Biochemist: The target is a DUF6455 domain-containing protein from Rhodobacterales: MGFFSKLDKHADLMGGMADRVGLDMAEKMVDESVANGYRAAIIRCATCREAGACAQWQAEHATAEHTPAYCRNAGWFEALVTK

The starting binder is an antibody Fv: VH: EVQLVESGGGLVQPGGSLRLSCAASGFTISNNYMNWVRQAPGKGLEWVGEIHTTDNSVTTHYAESVKGRFTISRDDSKNSLYLQMNSLKTEDTAVYYCARFPPGPDYDSGYWDTKSPWGQGTTVTVSS VL: DIVMTQTPLSLSVTPGQPASISCKSSQSDLDDEIFVLVNWVLQKPGQSPQRLIYEDSNRDSGVPDRFSGSGSGTDFTLKISRVEAEDVGVYYCMQEYNDYTFGQGTKLEIK

Here is the predicted structure of the unmutated complex.
């Protein structure tokens, strides 16, 4: 029973959001500083009350310039996009 | 400079109503989670509720102790947050703070804004 | 409901000595661990609260290196390596799990 196996559903939501804003998380994760922030990013999704709205928004948007403002990872994603 | 300023506190009788205001400057409240936190005299901090934007609308959440009696709203054109308190009880006596947490996006700089400002507080006294 | 329990509730420290404050979630083992992020907030005498540590271990800007946060799961710790007179006040842990919950506070005094 590992931390990441319990959080797989939330990693899928986070990955889906990254895809919508044009991030290749596999490519970004080769940077150690990005990989170090990944754990906190998953926890933000796991504690988010808006998982339903997030899933719906992703189903309705194939691409987007920005995440929704309620995304607790919005700031992290915005920093990654502009690098 | 980011700032939060609360106002509207005062003395009110049990069962009464009061509306608090929080004016924000240096950031846009509609892009952020905004919170009310209170502190009863000689006691610790207690979260009251939050407001944020979901799908072009506002979403609010409340602590059980205030649910049904308190309503959080905001006026985006004035960059201001409000707390409408109804059916006040003596145990609602406290200093009320507005605060920004968790961190919100910074669309202008592309850096993650981690600042968590708190206001100076406004005092509500519920007493006969 | 989740309760955050701080220990000790009061701490008297000689200047220059270390201090340690523990924060534990009551929702720990019913159905597996709860995964939360913990912030640490300081309220100095007569002042508004100010955050020191966010997301377990990240210091806010301007917070001295002598403050450090650690922990995971249900157990979290704030450490001050060398207490100074300016550190007096009440320290609160705050968890983020759906809602926000504060610990009872730990009052730090200089001995």
């Amino acid at each position: 029973m590992g931390f990441f196996s319990k959080l797989d559903k939330h990693a899928d939501l986070m990955g889906g959001m990254a895809d919508r804003v044009g991030l290749d998380m596999a490519e970004k994760m080769v940077d150690e500083s990005v990989a170090n922030g990944y754990r906190a990013a998953i926890i933000r999704c796991a504690t988010c009350r808006e998982a339903g709205a997030c899933a719906q928004w992703q189903a309705e948007h194939a691409t987007a310039e920005h995440t929704p403002a309620y995304c607790r990872n919005a700031g992290w994603f915005e920093a990654l996009v502009t690098k | 400079e980011v700032q939060l300023v609360e106002s509207g506190g005062g003395l009110v009788q049990p069962g009464g109503s009061l509306r608090l205001s929080c004016a924000a400057s240096g950031f846009t409240i509609s892009n952020n989670y905004m919170n009310w936190v209170r502190q009863a005299p000689g006691k610790g901090l207690e979260w009251v509720g939050e407001i944020h934007t979901t799908d072009n609308s506002v979403t609010t959440h409340y602590a059980e102790s205030v649910k049904g009696r308190f309503t959080i709203s905001r006026d985006d054109s004035k960059n201001s947050l409000y707390l409408q308190m109804n059916s006040l009880k003596t145990e609602d006596t406290a200093v009320y703070y507005c605060a920004r947490f968790p961190p919100g996006p910074d669309y202008d700089s592309g850096y993650w804004d981690t600042k968590s400002p708190w206001g100076q507080g406004t005092t509500v006294t519920v007493s006969s | 409901d989740i309760v955050m329990t701080q220990t000790p509730l009061s701490l008297s420290v000689t200047p220059g000595q270390p201090a340690s404050i523990s924060c534990k979630s009551s929702q720990s083992d019913l159905d597996d661990e709860i995964f939360v992020l913990v912030n640490w907030v300081l309220q100095k005498p007569g002042q508004s609260p100010q955050r020191l540590i966010y997301e377990d271990s990240n210091r806010d800007s301007g917070v001295p290196d002598r403050f450090s946060g650690s922990g995971s799961g249900t157990d979290f710790t704030l450490k001050i390596s060398r207490v100074e007179a300016e550190d007096v006040g009440v320290y609160y842990c705050m968890q983020e799990y759906n809602d926000y919950t504060f610990g009872q506070g730990t009052k730090l005094e200089i001995k």

Where do they meet?

Structural biologist: On helices bearing Phe3, Ile43 and Arg44, and loops bearing Arg49, Glu50, Tyr70 and Arg72. Target residues take no prefix, H: and L: mark the binder's heavy and light chains, and numbering is sequential along each chain. All structures are computed, and every outcome comes from comparing predicted interfaces rather than from measurement.

Biochemist: What do H:H52Y and H:P103F do?

Structural biologist: The mutant ranks higher and becomes the incumbent, the design on which further mutations are made. H:Tyr52 keeps histidine's hydrogen bond to Glu50 and adds packing against Glu50 and Tyr70, while H:Phe103 makes no lasting contact. The larger ring at H:52 plausibly helps, though neither mutation is tested alone.

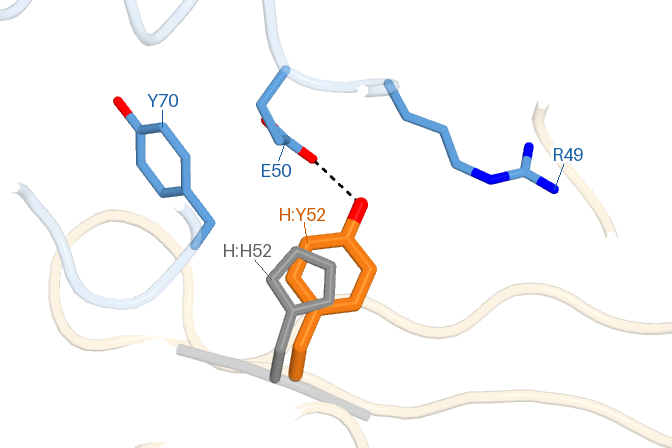
H:H52Y beside Arg49, Glu50 and Tyr70, with the old side chain gray, the new one orange and target residues blue. Throughout, dashed lines are the polar contacts of just the one model drawn; a bond that most other predictions lack is treated as absent in the text.

Biochemist: What about L:E33D with L:N98G?

Structural biologist: The ranking hardly moves, so the incumbent stays. L:Asp33 picks up contact with Phe3, and L:Gly98 preserves the hydrogen bond to Arg49, which uses the binder's backbone and needs no side chain.

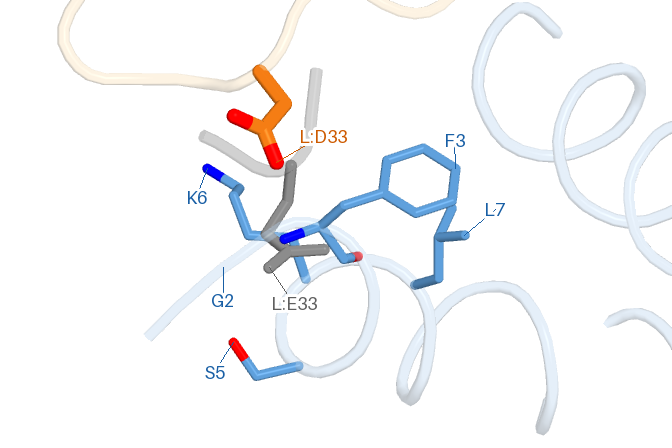
L:E33D near Phe3, Lys6 and Leu7.

Biochemist: And H:Y33T with H:P102R?

Structural biologist: They are predicted to destabilize the complex. H:Tyr33 hydrogen-bonds to the Tyr70 backbone and lies against Tyr70 and Arg72; threonine does neither. H:Arg102 puts a positive charge beside Arg72, and the pose shifts. Either mutation could be responsible.

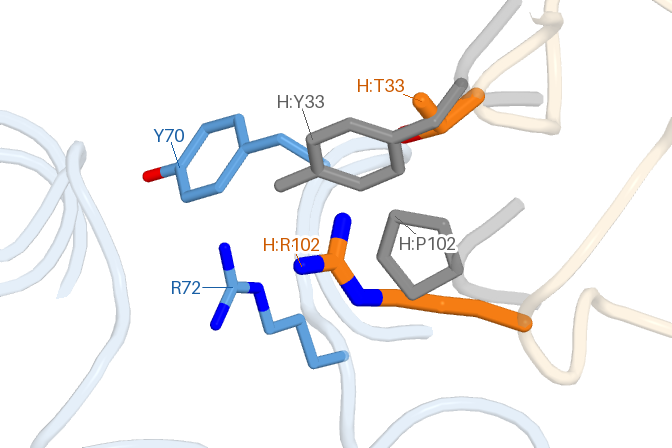
H:Y33T and H:P102R with Tyr70 and Arg72.

Biochemist: How do L:E55I and L:D99Q fare?

Structural biologist: That mutant ranks far lower. In the incumbent, L:Glu55 forms a salt bridge with Arg44, while L:Asp99 only grazes Arg49. Removing acids that face arginines is a likely cost, but the mutant cannot be placed reliably, so its contacts are unknown.

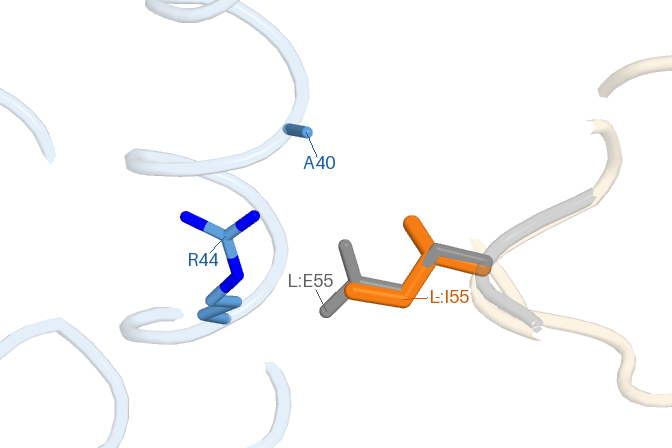
L:E55I laid onto the incumbent's pose, near Ala40 and Arg44.

Biochemist: What does H:T54V do?

Structural biologist: It is expected to give a stronger binder, and it carries forward. Valine meets Glu50 and Tyr70 just as threonine does, with a methyl replacing the hydroxyl, which suggests this spot prefers a nonpolar surface. Elsewhere, L:Glu33 gains a salt bridge to Lys6, and L:Tyr97 settles against Thr47.

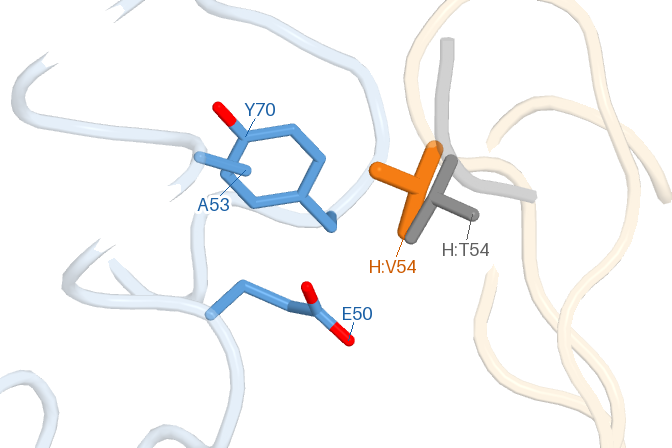
H:T54V among Glu50, Ala53 and Tyr70.

Biochemist: And H:P105G with L:E33D?

Structural biologist: They rank level with the incumbent, which stays. Neither proline nor glycine at H:105 holds a contact here. The shorter L:Asp33 gives up the Lys6 salt bridge, so that bridge seems to contribute little.

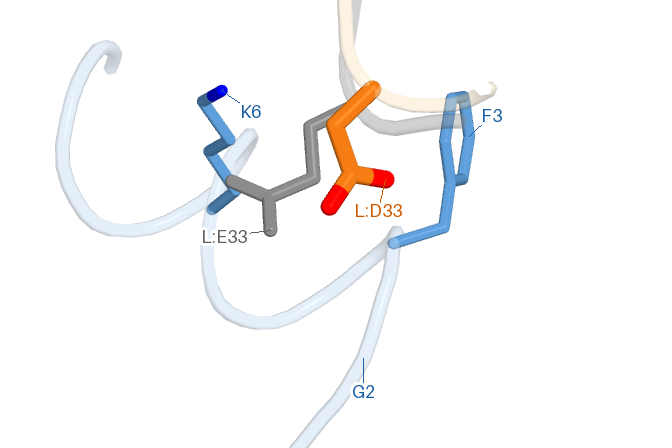
L:E33D with Gly2, Phe3 and Lys6.

Biochemist: What happens with L:Y100D?

Structural biologist: Predicted stability is about the same, and the mutation is not kept. Tyrosine's hydrogen bond to Arg72 disappears and aspartate finds no regular partner, so that bond looks dispensable.

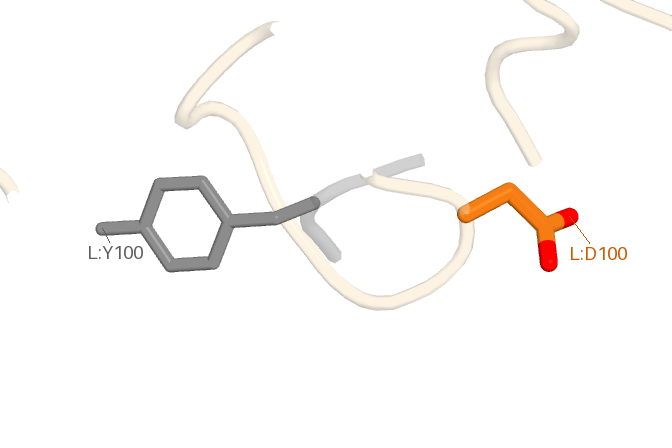
L:Y100D, with the old binder laid onto the new pose and no target residue close enough to draw.

Biochemist: How about H:Y107W and L:L37Y?

Structural biologist: The rank is essentially unchanged, as is the incumbent. H:Trp107 rests on Ala74, which tyrosine only brushes, and L:Tyr37 reaches Ala40 while still covering Ile43. Contacts with Phe3 and Lys6 are lost elsewhere, perhaps offsetting the added packing.

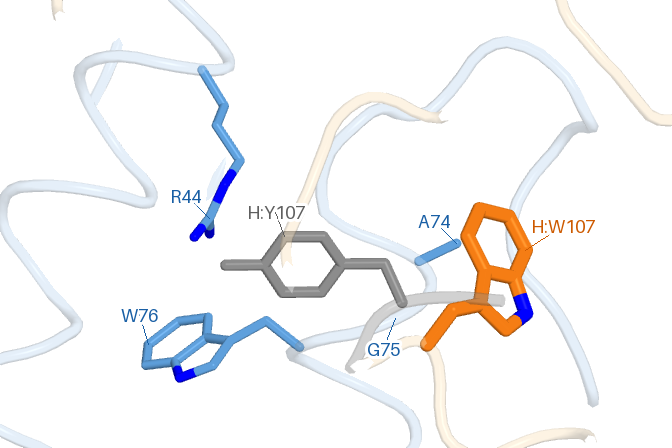
H:Y107W near Arg44, Ala74, Gly75 and Trp76.

Biochemist: And H:N31W with L:E55L?

Structural biologist: This is expected to be a weaker binder. H:Trp31 gains packing against His66, Thr67 and Ala69, but L:Leu55 touches Arg44 without pairing with its charge. Although L:Glu96 takes up a bridge to Arg44, both mutants lacking L:Glu55 rank lower, suggesting that this acid matters.

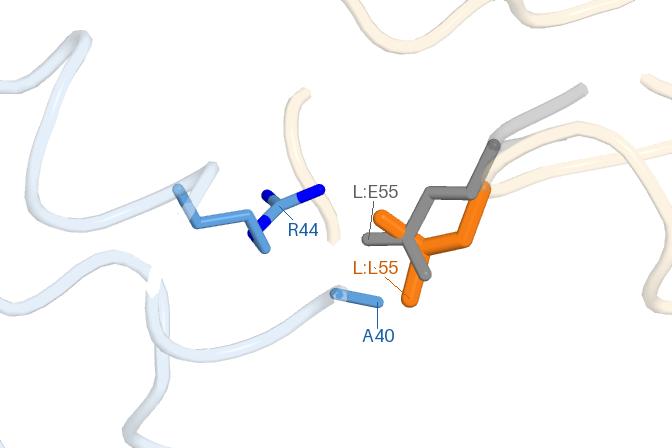
L:E55L beside Ala40 and Arg44.

Biochemist: What comes of H:Y52H with L:F35D?

Structural biologist: The pair ranks lower. Histidine keeps the Glu50 hydrogen bond but loses tyrosine's packing. L:Asp35 trades hydrophobic contact with Phe3 and Ile43 for a salt bridge to Arg39, which apparently cannot make up for the combined losses.

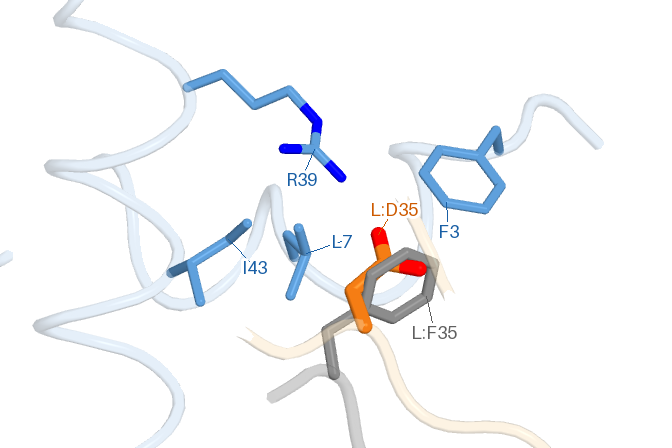
L:F35D among Phe3, Leu7, Arg39 and Ile43.

Biochemist: And H:Y52H with H:P102A?

Structural biologist: The prediction is a less stable complex. H:His52 again holds the hydrogen bond without the packing against Glu50 and Tyr70, and H:Ala102 loses proline's contact with Arg72. Both may leave the target's loops less well covered.

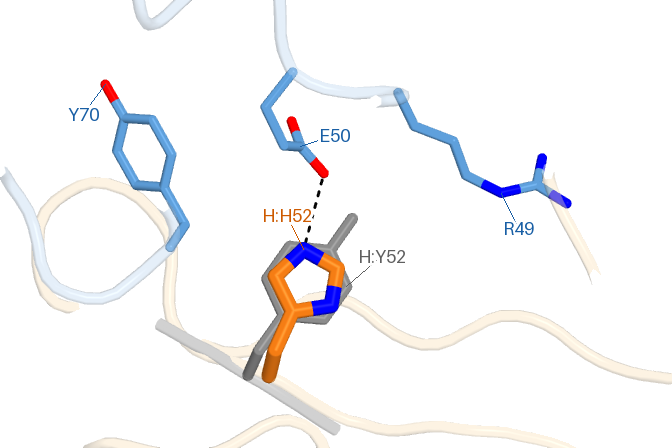
H:Y52H beside Arg49, Glu50 and Tyr70.

Biochemist: What about H:Y33V with L:E96D?

Structural biologist: They rank below the incumbent. H:Val33 only skims Ala69 and Tyr70, lacking both the ring that covers Tyr70 and Arg72 and the hydroxyl for hydrogen bonding. L:Asp96 gains a backbone hydrogen bond with Arg72, seemingly too little to compensate.

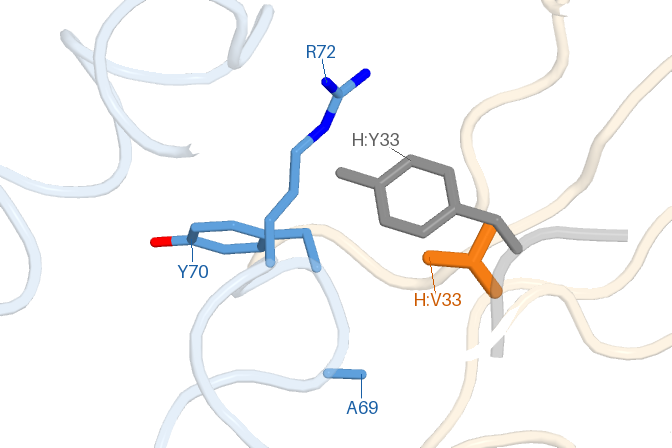
H:Y33V with Ala69, Tyr70 and Arg72.

Biochemist: How does H:Y52H fare alongside H:V54G?

Structural biologist: Weaker binding is predicted. H:His52 still bonds to Glu50 and leans on Arg49 and Glu50, but it leaves Tyr70, and glycine has no side chain to replace valine's packing. Reduced cover on Tyr70 is a plausible cause.

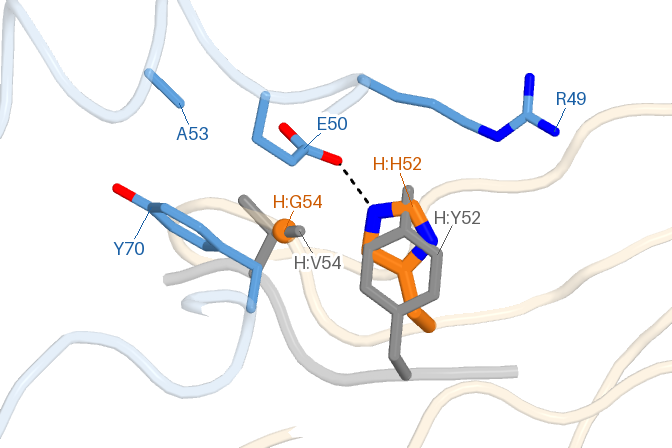
H:Y52H and H:V54G near Arg49, Glu50, Ala53 and Tyr70.

Biochemist: And L:E33D with L:E96M?

Structural biologist: They are predicted to stabilize the complex, making this the new incumbent. L:Asp33 lets go of Lys6, and L:Met96 just brushes Arg72, where glutamate brushes Thr47. Elsewhere, H:Trp112 gains a hydrogen bond to His66 and H:Pro105 meets Gly75. The mutated residues' own contacts do not explain the gain, so it may be indirect.

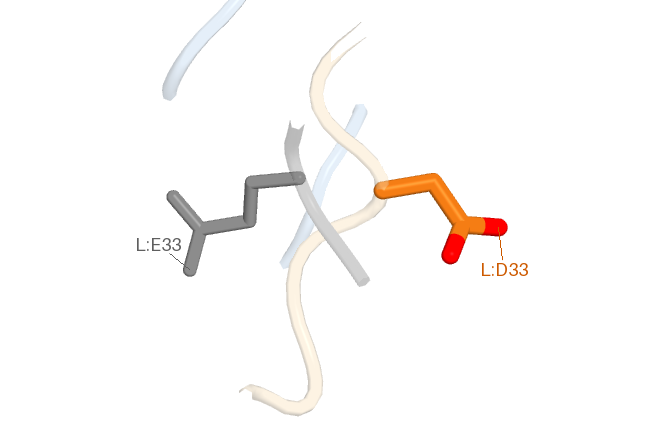
L:E33D, with the old binder laid onto the new pose and no target residue within drawing range.

Biochemist: What do H:Y52K and H:T53I do?

Structural biologist: The mutant ranks lower. H:Lys52 forms a salt bridge with Glu50 and still touches Tyr70, while H:Ile53 stays marginal and H:Trp112 loses its hold on His66. A flexible lysine may fit less well than a rigid ring despite its complementary charge, though isoleucine could share the blame.

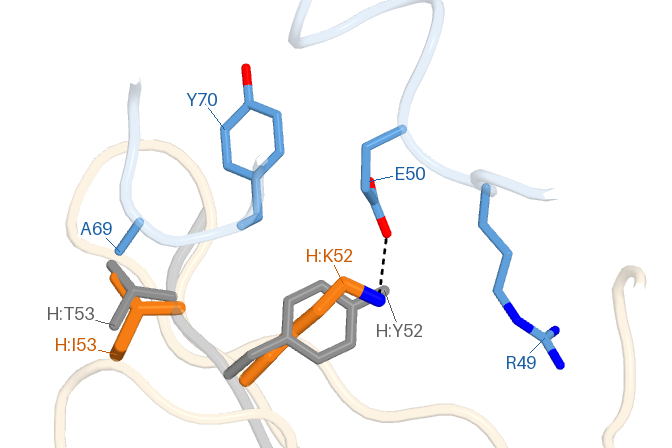
H:Y52K and H:T53I with Arg49, Glu50, Ala69 and Tyr70.

Biochemist: How about L:L37D?

Structural biologist: It is expected to be a far weaker binder. Leucine sits against Ile43, whereas aspartate scarcely reaches Ile43 or Thr47. The pose shifts, and H:Tyr33 and H:Phe103 come away from Arg72. Since tyrosine appears tolerated at L:37, the likely problem is replacing nonpolar bulk with a charge beside a hydrophobic residue.

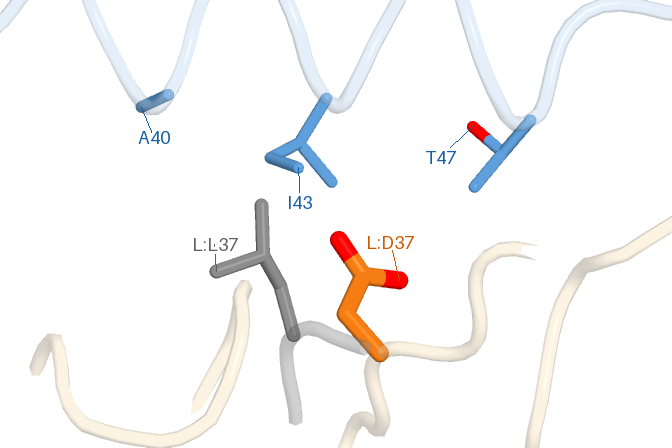
L:L37D near Ala40, Ile43 and Thr47.

Biochemist: And H:Y33Q with H:F103D?

Structural biologist: These rank far lower. H:Gln33 retains the hydrogen bond to the Tyr70 backbone but loses the packing, H:Asp103 loses phenylalanine's contact with Arg72, and the pose moves. Aromatic rings can lie along arginine's flat guanidinium group, so losing both probably matters.

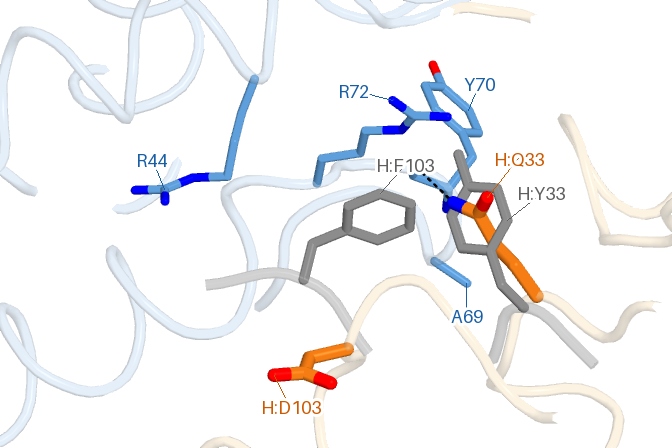
H:Y33Q and H:F103D with Arg44, Ala69, Tyr70 and Arg72.

Biochemist: What happens with L:V36I?

Structural biologist: It ranks about the same, and the incumbent stays. Valine makes no persistent contact, and the longer isoleucine only grazes Ile43, apparently too lightly to matter.

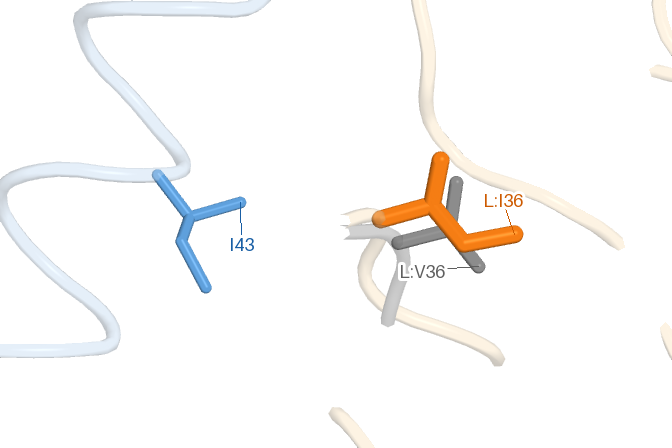
L:V36I beside Ile43.

Biochemist: Which design is best overall?

Structural biologist: The one carrying H:H52Y, H:T54V, H:P103F, L:E33D and L:E96M, which ranks far higher than the start and has a confidently predicted interface: VH: EVQLVESGGGLVQPGGSLRLSCAASGFTISNNYMNWVRQAPGKGLEWVGEIYTVDNSVTTHYAESVKGRFTISRDDSKNSLYLQMNSLKTEDTAVYYCARFPFGPDYDSGYWDTKSPWGQGTTVTVSS VL: DIVMTQTPLSLSVTPGQPASISCKSSQSDLDDDIFVLVNWVLQKPGQSPQRLIYEDSNRDSGVPDRFSGSGSGTDFTLKISRVEAEDVGVYYCMQMYNDYTFGQGTKLEIK

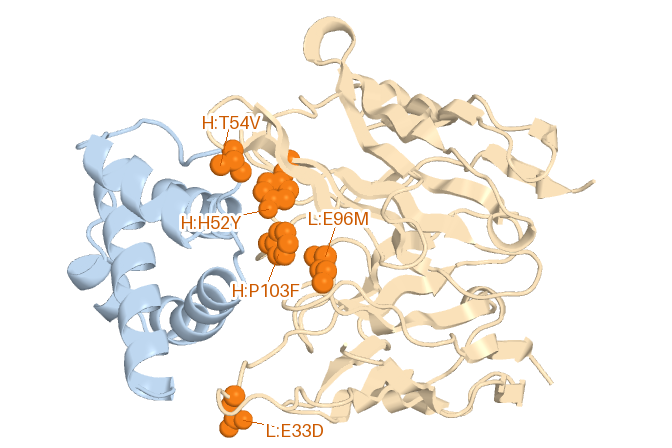
The final complex, with the target pale blue, the binder pale orange and side chains that differ from the start as orange spheres.

Biochemist: So what does this target want from a binder?

Structural biologist: The predictions favor aromatic and nonpolar cover over Glu50, Tyr70 and Arg72: tyrosines at H:33 and H:52 that both pack and hydrogen-bond, valine at H:54, and probably phenylalanine at H:103. They also favor hydrophobic side chains at L:35 and L:37 against Ile43, and an acid at L:55 for Arg44. H:Glu50 pairs with Arg49 and H:Trp112 covers His66 and its neighbors, though neither is varied.

They disfavor aspartate at L:37, and mutants that replace either of those tyrosines, remove the L:55 acid or put a positive charge beside Arg72. Most of that evidence comes from paired mutations, so the single changes at H:54 and L:37 give the clearest guidance. Even on this arginine-rich surface, the predictions favor keeping good packing over trading it for another charge.